# Mutating a nanobody against a bacterial acyl-CoA thioesterase

The starting design is a nanobody that lies across several strands and a neighbouring helix of its target, a bacterial acyl-CoA thioesterase. The structures and all effects on binding described here are a prediction model's estimates, not measurements.

Starting nanobody: EVQLVESGGGLVQAGGSLRLSCVASGIIDDNYGMAWYRQPPGNERDWVATIFRRYTLYADSVKGRFTVSRDNAKNTLYLQMNSLEPEDTATYYCWDENKNIWGQGTLVTVSS

Target: MLSYIDQAGAVAAKRVTDHTIVTVSMKEVIFKKPVYVADLISFYACVTNIGRTSIRVHVWVEAERSKLPRETVPVTEAEVVFVCVDKDGNSIPVES

Structure prediction before any mutation:
């Protein structure tokens, strides 16, 4: 779960920078509903804050139940913070 | 080419309300977020609110007082600001995640 959340977050963050990014924090916000076998899991990510060197991304995780009625329910949410870095790992501005 | 134009800023007394609008010249893609940011005088730009698909998120400082919404038929993003405080004084910017573009801003001044 967390590795998929990080990947979805990185895809969204790369919309606002071509720089190398590194994950500096991840906080799961809530677990709303369980995941069952055969659920289709979807990850949606949106940039919510662009700082000088950092990018905050909110990730929503949804499950579509395989049985009728086919419901989509919230599974969890997370906030992921990325920082733009140079080749030496030093933080650099998002804009450059 | 998408351009964003904010409007609705002005001078308001503390406790008052304003509604900001951000009109996009191109089609808004619901698969990407849109957001409001604000820049207080002499300070860095701060995130205020985001709308993305059916989801809305707010900075703690505005939660319960501000409401973000959008009207896709009008290509317009809104920010309803209630119970305004002098600390809300800033230039407010609209941001489109899809194109990573900013509007030119609209100034909100809240007097005590």
């Amino acid at each position: 779960m967390l590795s998929y959340i990080d990947q979805a977050g990185a895809v969204a963050a790369k919309r606002v920078t071509d720089h190398t990014i590194v994950t500096v924090s991840m906080k799961e916000v809530i677990f709303k509903k369980p995941v069952y076998v055969a659920d289709l899991i979807s990850f949606y990510a949106c940039v919510t804050n662009i700082g000088r060197t950092s990018i905050r991304v909110h990730v929503w995780v949804e499950a579509e139940r395989s049985k009728l009625p086919r419901e989509t329910v919230p599974v969890t949410e997370a906030e992921v913070v990325f920082v733009c870095v140079d080749k030496d790992g030093n933080s650099i501005p998002v804009e450059s | 080419e998408v351009q964003l134009v904010e409007s609705g800023g002005g001078l308001v007394q503390a406790g008052g309300s304003l509604r900001l609008s951000c009109v996009a010249s191109g089609i808004i893609d619901d698969n990407y977020g849109m957001a409001w940011y604000r820049q207080p005088p002499g300070n860095e730009r701060d995130w205020v609110a985001t709308i993305f698909r059916r989801y809305t998120l707010y900075a703690d400082s505005v939660k319960g007082r501000f409401t973000v919404s959008r009207d896709n038929a009008k290509n317009t993003l809104y920010l309803q600001m209630n119970s305004l405080e002098p600390e809300d004084t800033a230039t407010y910017y609209c941001w489109d995640e899809n194109k990573n573009i900013w509007g030119q801003g609209t100034l909100v001044t809240v007097s005590s």

Residues are numbered sequentially along each chain, not by an antibody scheme.

The nanobody's CDR2 loop covers the strands. Its Thr50 rests on target Thr48, and its Phe52 on target Tyr44, Ala45, Cys46 and Trp60. Its Tyr55 and Leu57 also meet target Trp60, while its Arg54 forms a salt bridge with target Glu62. In CDR3, Trp95 and Glu97 span helix and strand. Tyr32 of CDR1 touches target Arg15, and framework residues Tyr37 and Trp47 hydrogen-bond to the target backbone.

Each candidate carries one mutation in the nanobody and is compared with the template, the best design so far.

## Thr50Ile

How would you describe the impact of Thr50Ile on binding? Negative, according to the prediction.

Both side chains rest on target Thr48, but binder Glu97 no longer packs against target Val47. Isoleucine is bulkier and lacks threonine's hydroxyl, so this CDR2 site may prefer something small and polar. The starting design remains the template.

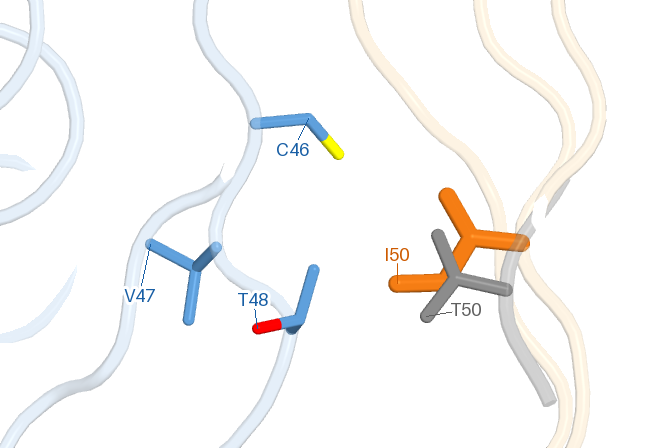
Thr50Ile, with the old side chain in gray, the new one in orange and target Cys46, Val47 and Thr48 in blue. Only one of the repeated predictions is pictured each time, with dashes for its possible hydrogen bonds; the text counts only contacts that most of the models share.

## Glu97Gln

True or false: Glu97Gln strengthens binding to the target. False; predicted binding is essentially unchanged.

Neutral glutamine gives up the CDR3 salt bridge to target Arg15. It keeps the hydrogen bond to the backbone of target Val47 and adds one to that of Ala45, while the backbone of binder Asn98 bonds to target Arg15. These exchanges may cancel out, and the template keeps glutamate.

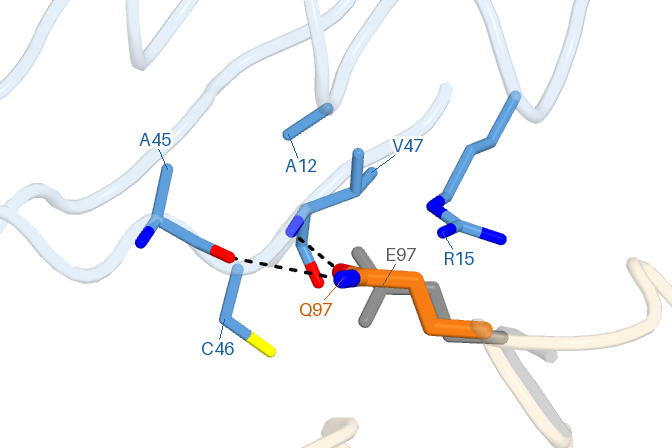
Glu97Gln beside target Arg15, Ala45, Cys46 and Val47.

## Thr50Asp

Does Thr50Asp help or hurt? It is predicted to hurt badly.

Threonine lies against target Thr48, whereas the aspartate candidate cannot be placed reliably on the target. One plausible cause is the cost of stripping water from a charged group in a sheltered part of the interface.

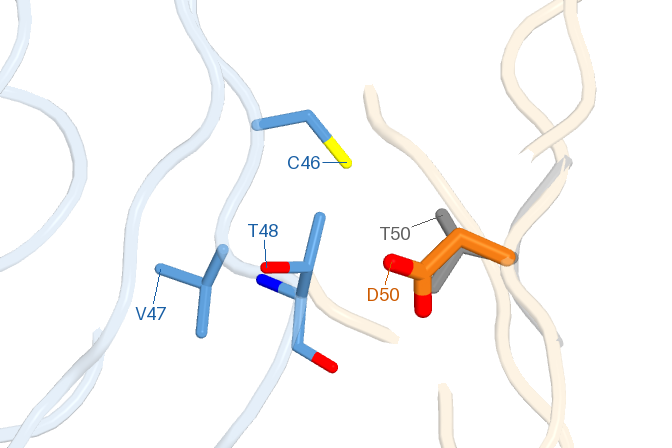
Thr50Asp laid onto the template's pose, with target Cys46, Val47 and Thr48.

## Tyr55Leu

Would you rate Tyr55Leu as positive, negative or null for affinity? Strongly negative, as modelled.

This CDR2 tyrosine leans on target Trp60 and hydrogen-bonds to target Glu62. With leucine, no convincing complex emerges. The ring and the hydroxyl disappear together, so this candidate alone cannot show which matters more.

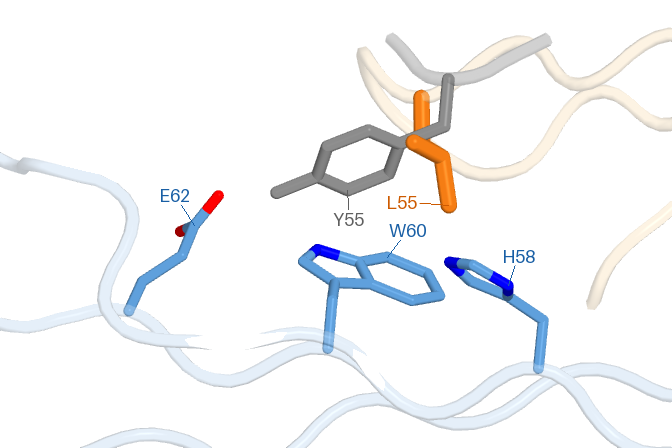
Tyr55Leu near target His58, Trp60 and Glu62.

## Leu57Tyr

What impact does Leu57Tyr have on binding? The expected effect is negative.

Leucine, in CDR2, touches target His58 and Trp60, but tyrosine holds on to His58 alone. Binder Glu97 also loses its salt bridge to target Arg15 and its packing against target Val47. A rigid ring seems to fit here less well than an aliphatic chain.

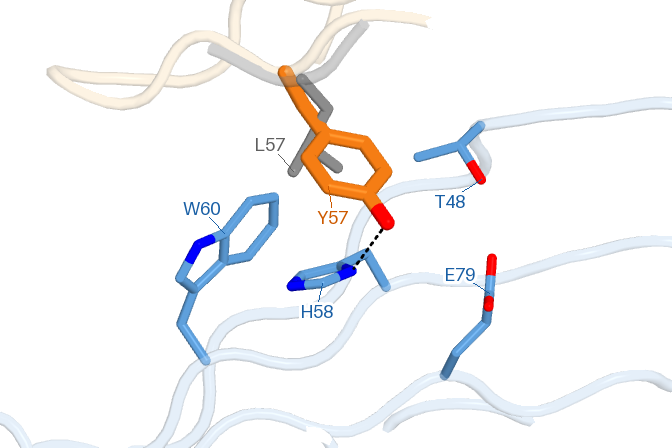
Leu57Tyr with target Thr48, His58, Trp60 and Glu79.

## Tyr55Trp

True or false: Tyr55Trp strengthens binding to the target. True, predicted binding improves.

Tryptophan gives up tyrosine's hydrogen bond to target Glu62, but spreads its packing from target Trp60 to Tyr44 and Glu62 as well. Elsewhere, target Arg15 trades its salt bridge with binder Glu97 for hydrogen bonds with binder Asn98. Together with the leucine result, this suggests that a broad aromatic face matters more than the hydroxyl. This candidate becomes the template.

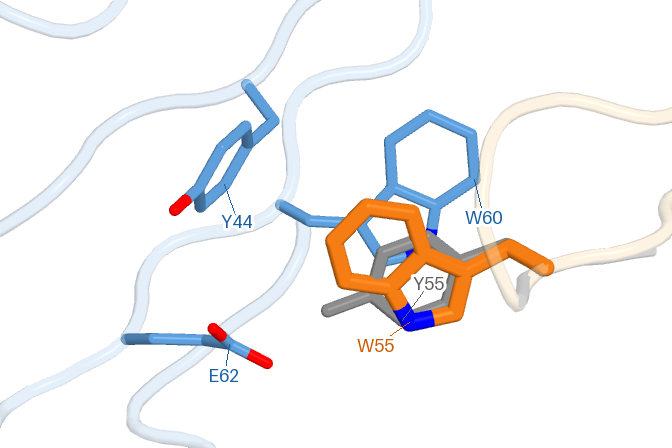
Tyr55Trp among target Tyr44, Trp60 and Glu62.

## Leu57Trp

Does Leu57Trp help or hurt? It hurts predicted binding.

Tryptophan keeps leucine's contacts with target His58 and Trp60 and also reaches Thr48. Target Arg15 switches back from binder Asn98 to binder Glu97. The contacts do not readily explain the decline, although it echoes the tyrosine result and suggests that rings are awkward here.

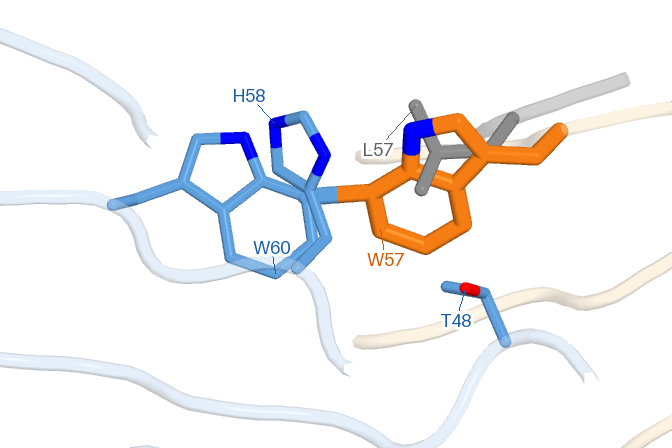
Leu57Trp next to target Thr48, His58 and Trp60.

## Gly33Tyr

Is Gly33Tyr positive, negative or null for affinity? Negative, and by a wide computed margin.

The CDR1 glycine only grazes target Cys46. Tyrosine presses against target Ala45 and Cys46 and hydrogen-bonds to the Ala45 backbone. However, binder Tyr32 leaves target Arg15, binder Phe52 leaves target Ala45, and binder Tyr37 loses its bond to the backbone of target Ile50. The stiff ring may fill the gap at its neighbours' expense.

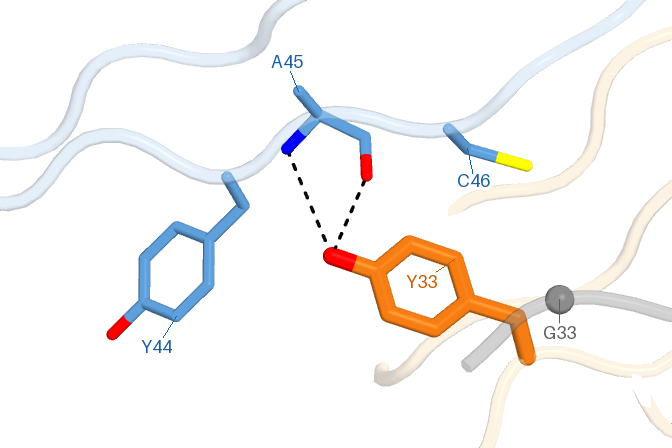
Gly33Tyr alongside target Tyr44, Ala45 and Cys46.

## Phe52Leu

How would you describe the impact of Phe52Leu on binding? It is modelled as negative.

Leucine touches the same target residues as phenylalanine: Tyr44, Ala45, Cys46 and Trp60. Other contacts shift, with target Arg15 exchanging binder Asn98 for Glu97 and Asn100, and binder Tyr37 losing its bond to target Ile50. Leucine may simply match this patch less closely than a flat ring does.

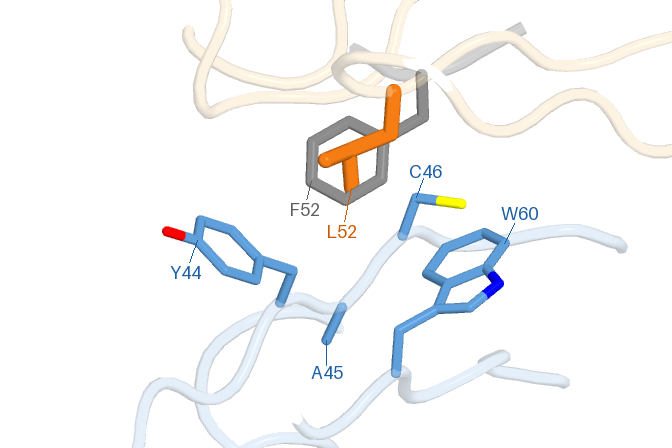
Phe52Leu with target Tyr44, Ala45, Cys46 and Trp60.

## Tyr32Phe

True or false: Tyr32Phe strengthens binding to the target. False; computed binding stays about the same.

Either ring lies against target Arg15, and no other contact changes. The hydroxyl appears to contribute little at this CDR1 position. The template retains tyrosine.

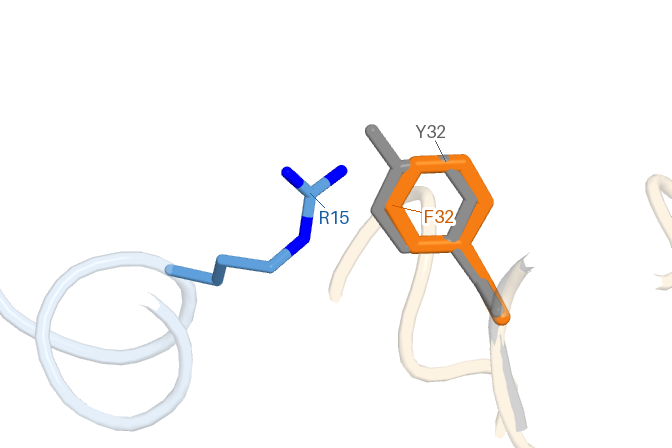
Tyr32Phe beside target Arg15.

## Asn98Leu

Does Asn98Leu help or hurt? Neither, by the prediction.

This CDR3 asparagine hydrogen-bonds to target Arg15 through both backbone and side chain, while leucine makes no lasting contact with the target. Those bonds seem to be worth little, perhaps because water can replace them. The mutation is not carried forward.

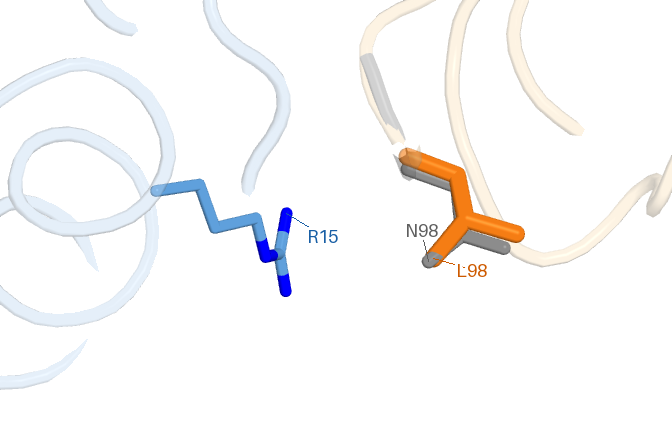
Asn98Leu shown with target Arg15.

## Leu57Met

Would you rate Leu57Met as positive, negative or null for affinity? The expected effect is null.

Methionine preserves the contacts with target His58 and Trp60 and adds Thr48, while target Arg15 moves from binder Asn98 to binder Glu97. Tryptophan makes much the same changes yet fares worse, so a flexible, non-aromatic chain may be what this site tolerates. Leucine stays in the template.

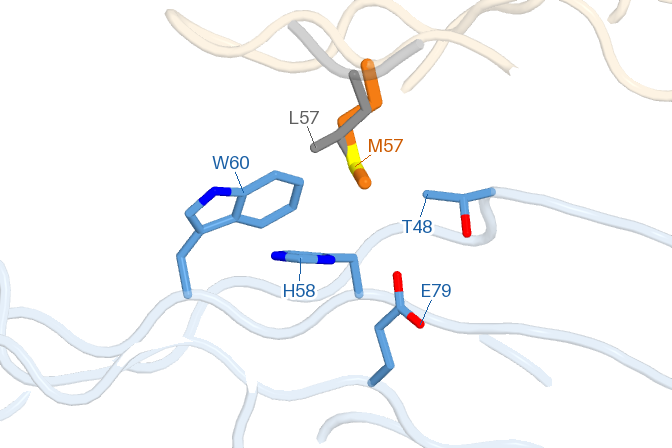
Leu57Met near target Thr48, His58, Trp60 and Glu79.

## Gly33Arg

What impact does Gly33Arg have on binding? The predicted effect is positive.

Where glycine scarcely reaches target Cys46, arginine lies against target Arg15 and Cys46 and hydrogen-bonds to the Ala45 backbone. This brings like charges together, but binder Glu97 regains its salt bridge with target Arg15, which may ease the repulsion. Binder Thr50 also gains contact with target Cys46. In exchange, binder Tyr32 leaves target Arg15, and binder Tyr37 and Trp47 lose bonds to the backbone of target Ile50 and Thr48, respectively.

Tyrosine also bonds to target Ala45, so that bond alone cannot explain the gain; arginine's slender, flexible chain may be easier to accommodate. This candidate, which also carries Trp55, becomes the template.

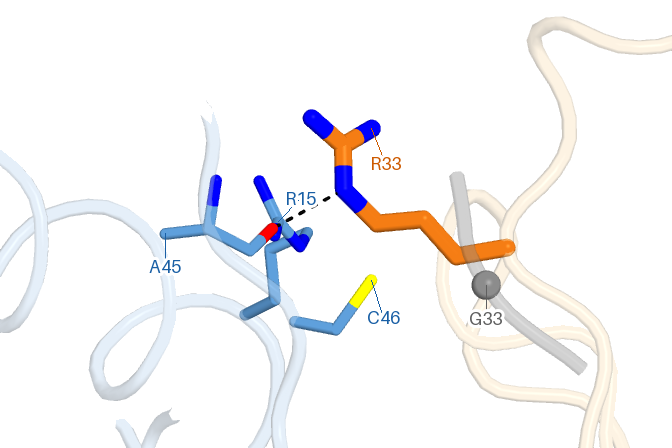
Gly33Arg among target Arg15, Ala45 and Cys46.

## Thr50Arg

True or false: Thr50Arg strengthens binding to the target. False; predicted binding gets much weaker.

In this template the threonine sits against target Cys46. The arginine candidate has no dependable placement from which to read contacts. With isoleucine and aspartate also unfavorable, the site seems to accept neither extra bulk nor charge.

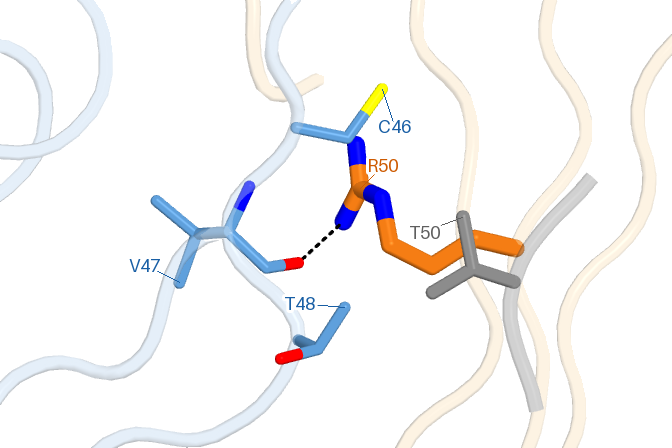
Thr50Arg with target Cys46, Val47 and Thr48.

## Trp55Ile

Does Trp55Ile help or hurt? It is expected to hurt severely.

Tryptophan covers target Tyr44, Trp60 and Glu62, and with isoleucine the nanobody's position becomes uncertain. As with leucine earlier, a branched aliphatic chain appears unable to stand in for an aromatic face, despite being hydrophobic.

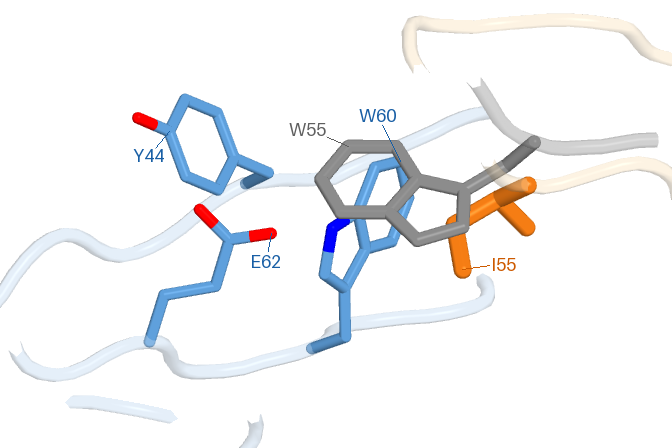
Trp55Ile beside target Tyr44, Trp60 and Glu62.

## Phe52Trp

Is Phe52Trp positive, negative or null for affinity? Negative, as computed.

Phenylalanine now contacts target Tyr44, Cys46 and Trp60. Tryptophan keeps these and adds Ala45, but binder Trp55 loses touch with target Glu62. The larger ring may crowd CDR2 and nudge its neighbour out of place.

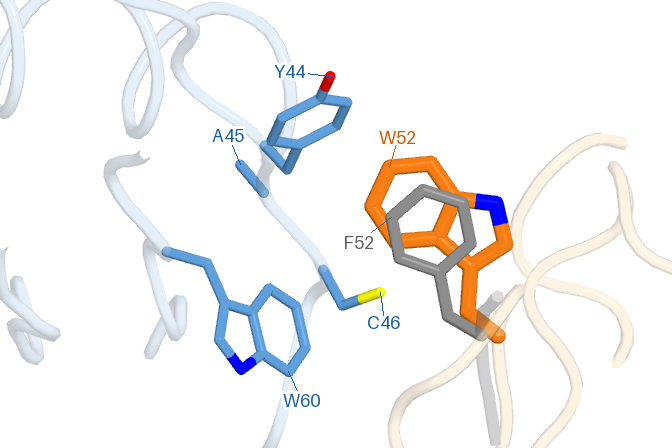
Phe52Trp amid target Tyr44, Ala45, Cys46 and Trp60.

## Phe52Ile

How would you describe the impact of Phe52Ile on binding? Sharply negative, in the prediction.

Once isoleucine replaces the ring that meets target Tyr44, Cys46 and Trp60, no trustworthy arrangement of the complex is found. Branching close to the backbone may make it an even poorer imitation of phenylalanine than leucine is. The template is unchanged.

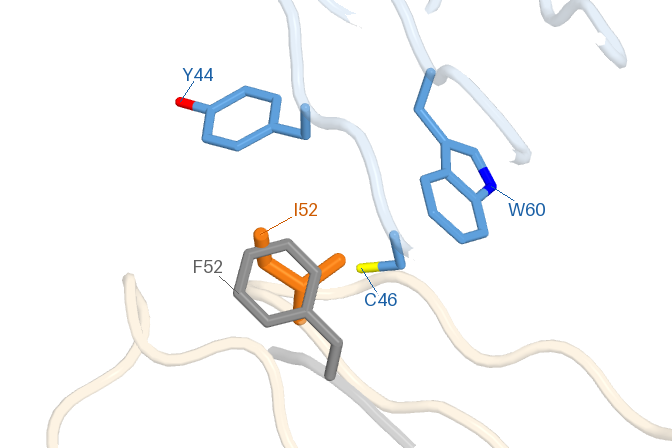
Phe52Ile near target Tyr44, Cys46 and Trp60.

## The design with Gly33Arg and Tyr55Trp

The best design overall carries Gly33Arg and Tyr55Trp. Its interface is modelled with confidence, and it is predicted to bind far better than the starting design.

Final nanobody: EVQLVESGGGLVQAGGSLRLSCVASGIIDDNYRMAWYRQPPGNERDWVATIFRRWTLYADSVKGRFTVSRDNAKNTLYLQMNSLEPEDTATYYCWDENKNIWGQGTLVTVSS

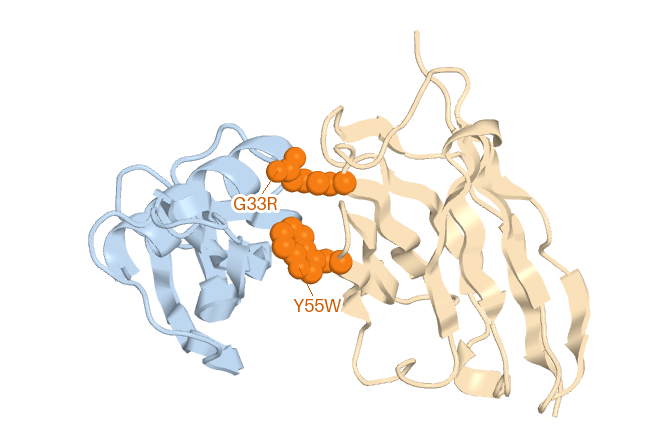
The whole final complex, with the target in pale blue, the nanobody in pale orange and the Gly33Arg and Tyr55Trp side chains as orange spheres.

## What this target wants from a binder

The predictions favor aromatic CDR2 side chains over the patch around target Tyr44 and Trp60. Binder position 55 does best with tryptophan, followed by tyrosine, and position 52 prefers phenylalanine to every replacement tried. Nearby, position 57 suits leucine or methionine, and position 50 favors small, uncharged threonine. In CDR1, arginine at position 33 is favored, reaching the backbone of target Ala45 despite the nearby charge of target Arg15.

The binder's other contacts with Arg15 look more forgiving, since Tyr32Phe, Glu97Gln and Asn98Leu each leave predicted binding about the same. Binder Tyr37, Trp47, Arg53, Arg54, Trp95 and Asn100 complete the modelled interface, but their preferences are untested.

The predictions argue against branched aliphatic chains at binder positions 52 and 55, tryptophan at 52, aromatic rings at 57, tyrosine at 33, and bulk or charge at 50. Touching more of the target is not enough: the shape of the side chain appears to matter more.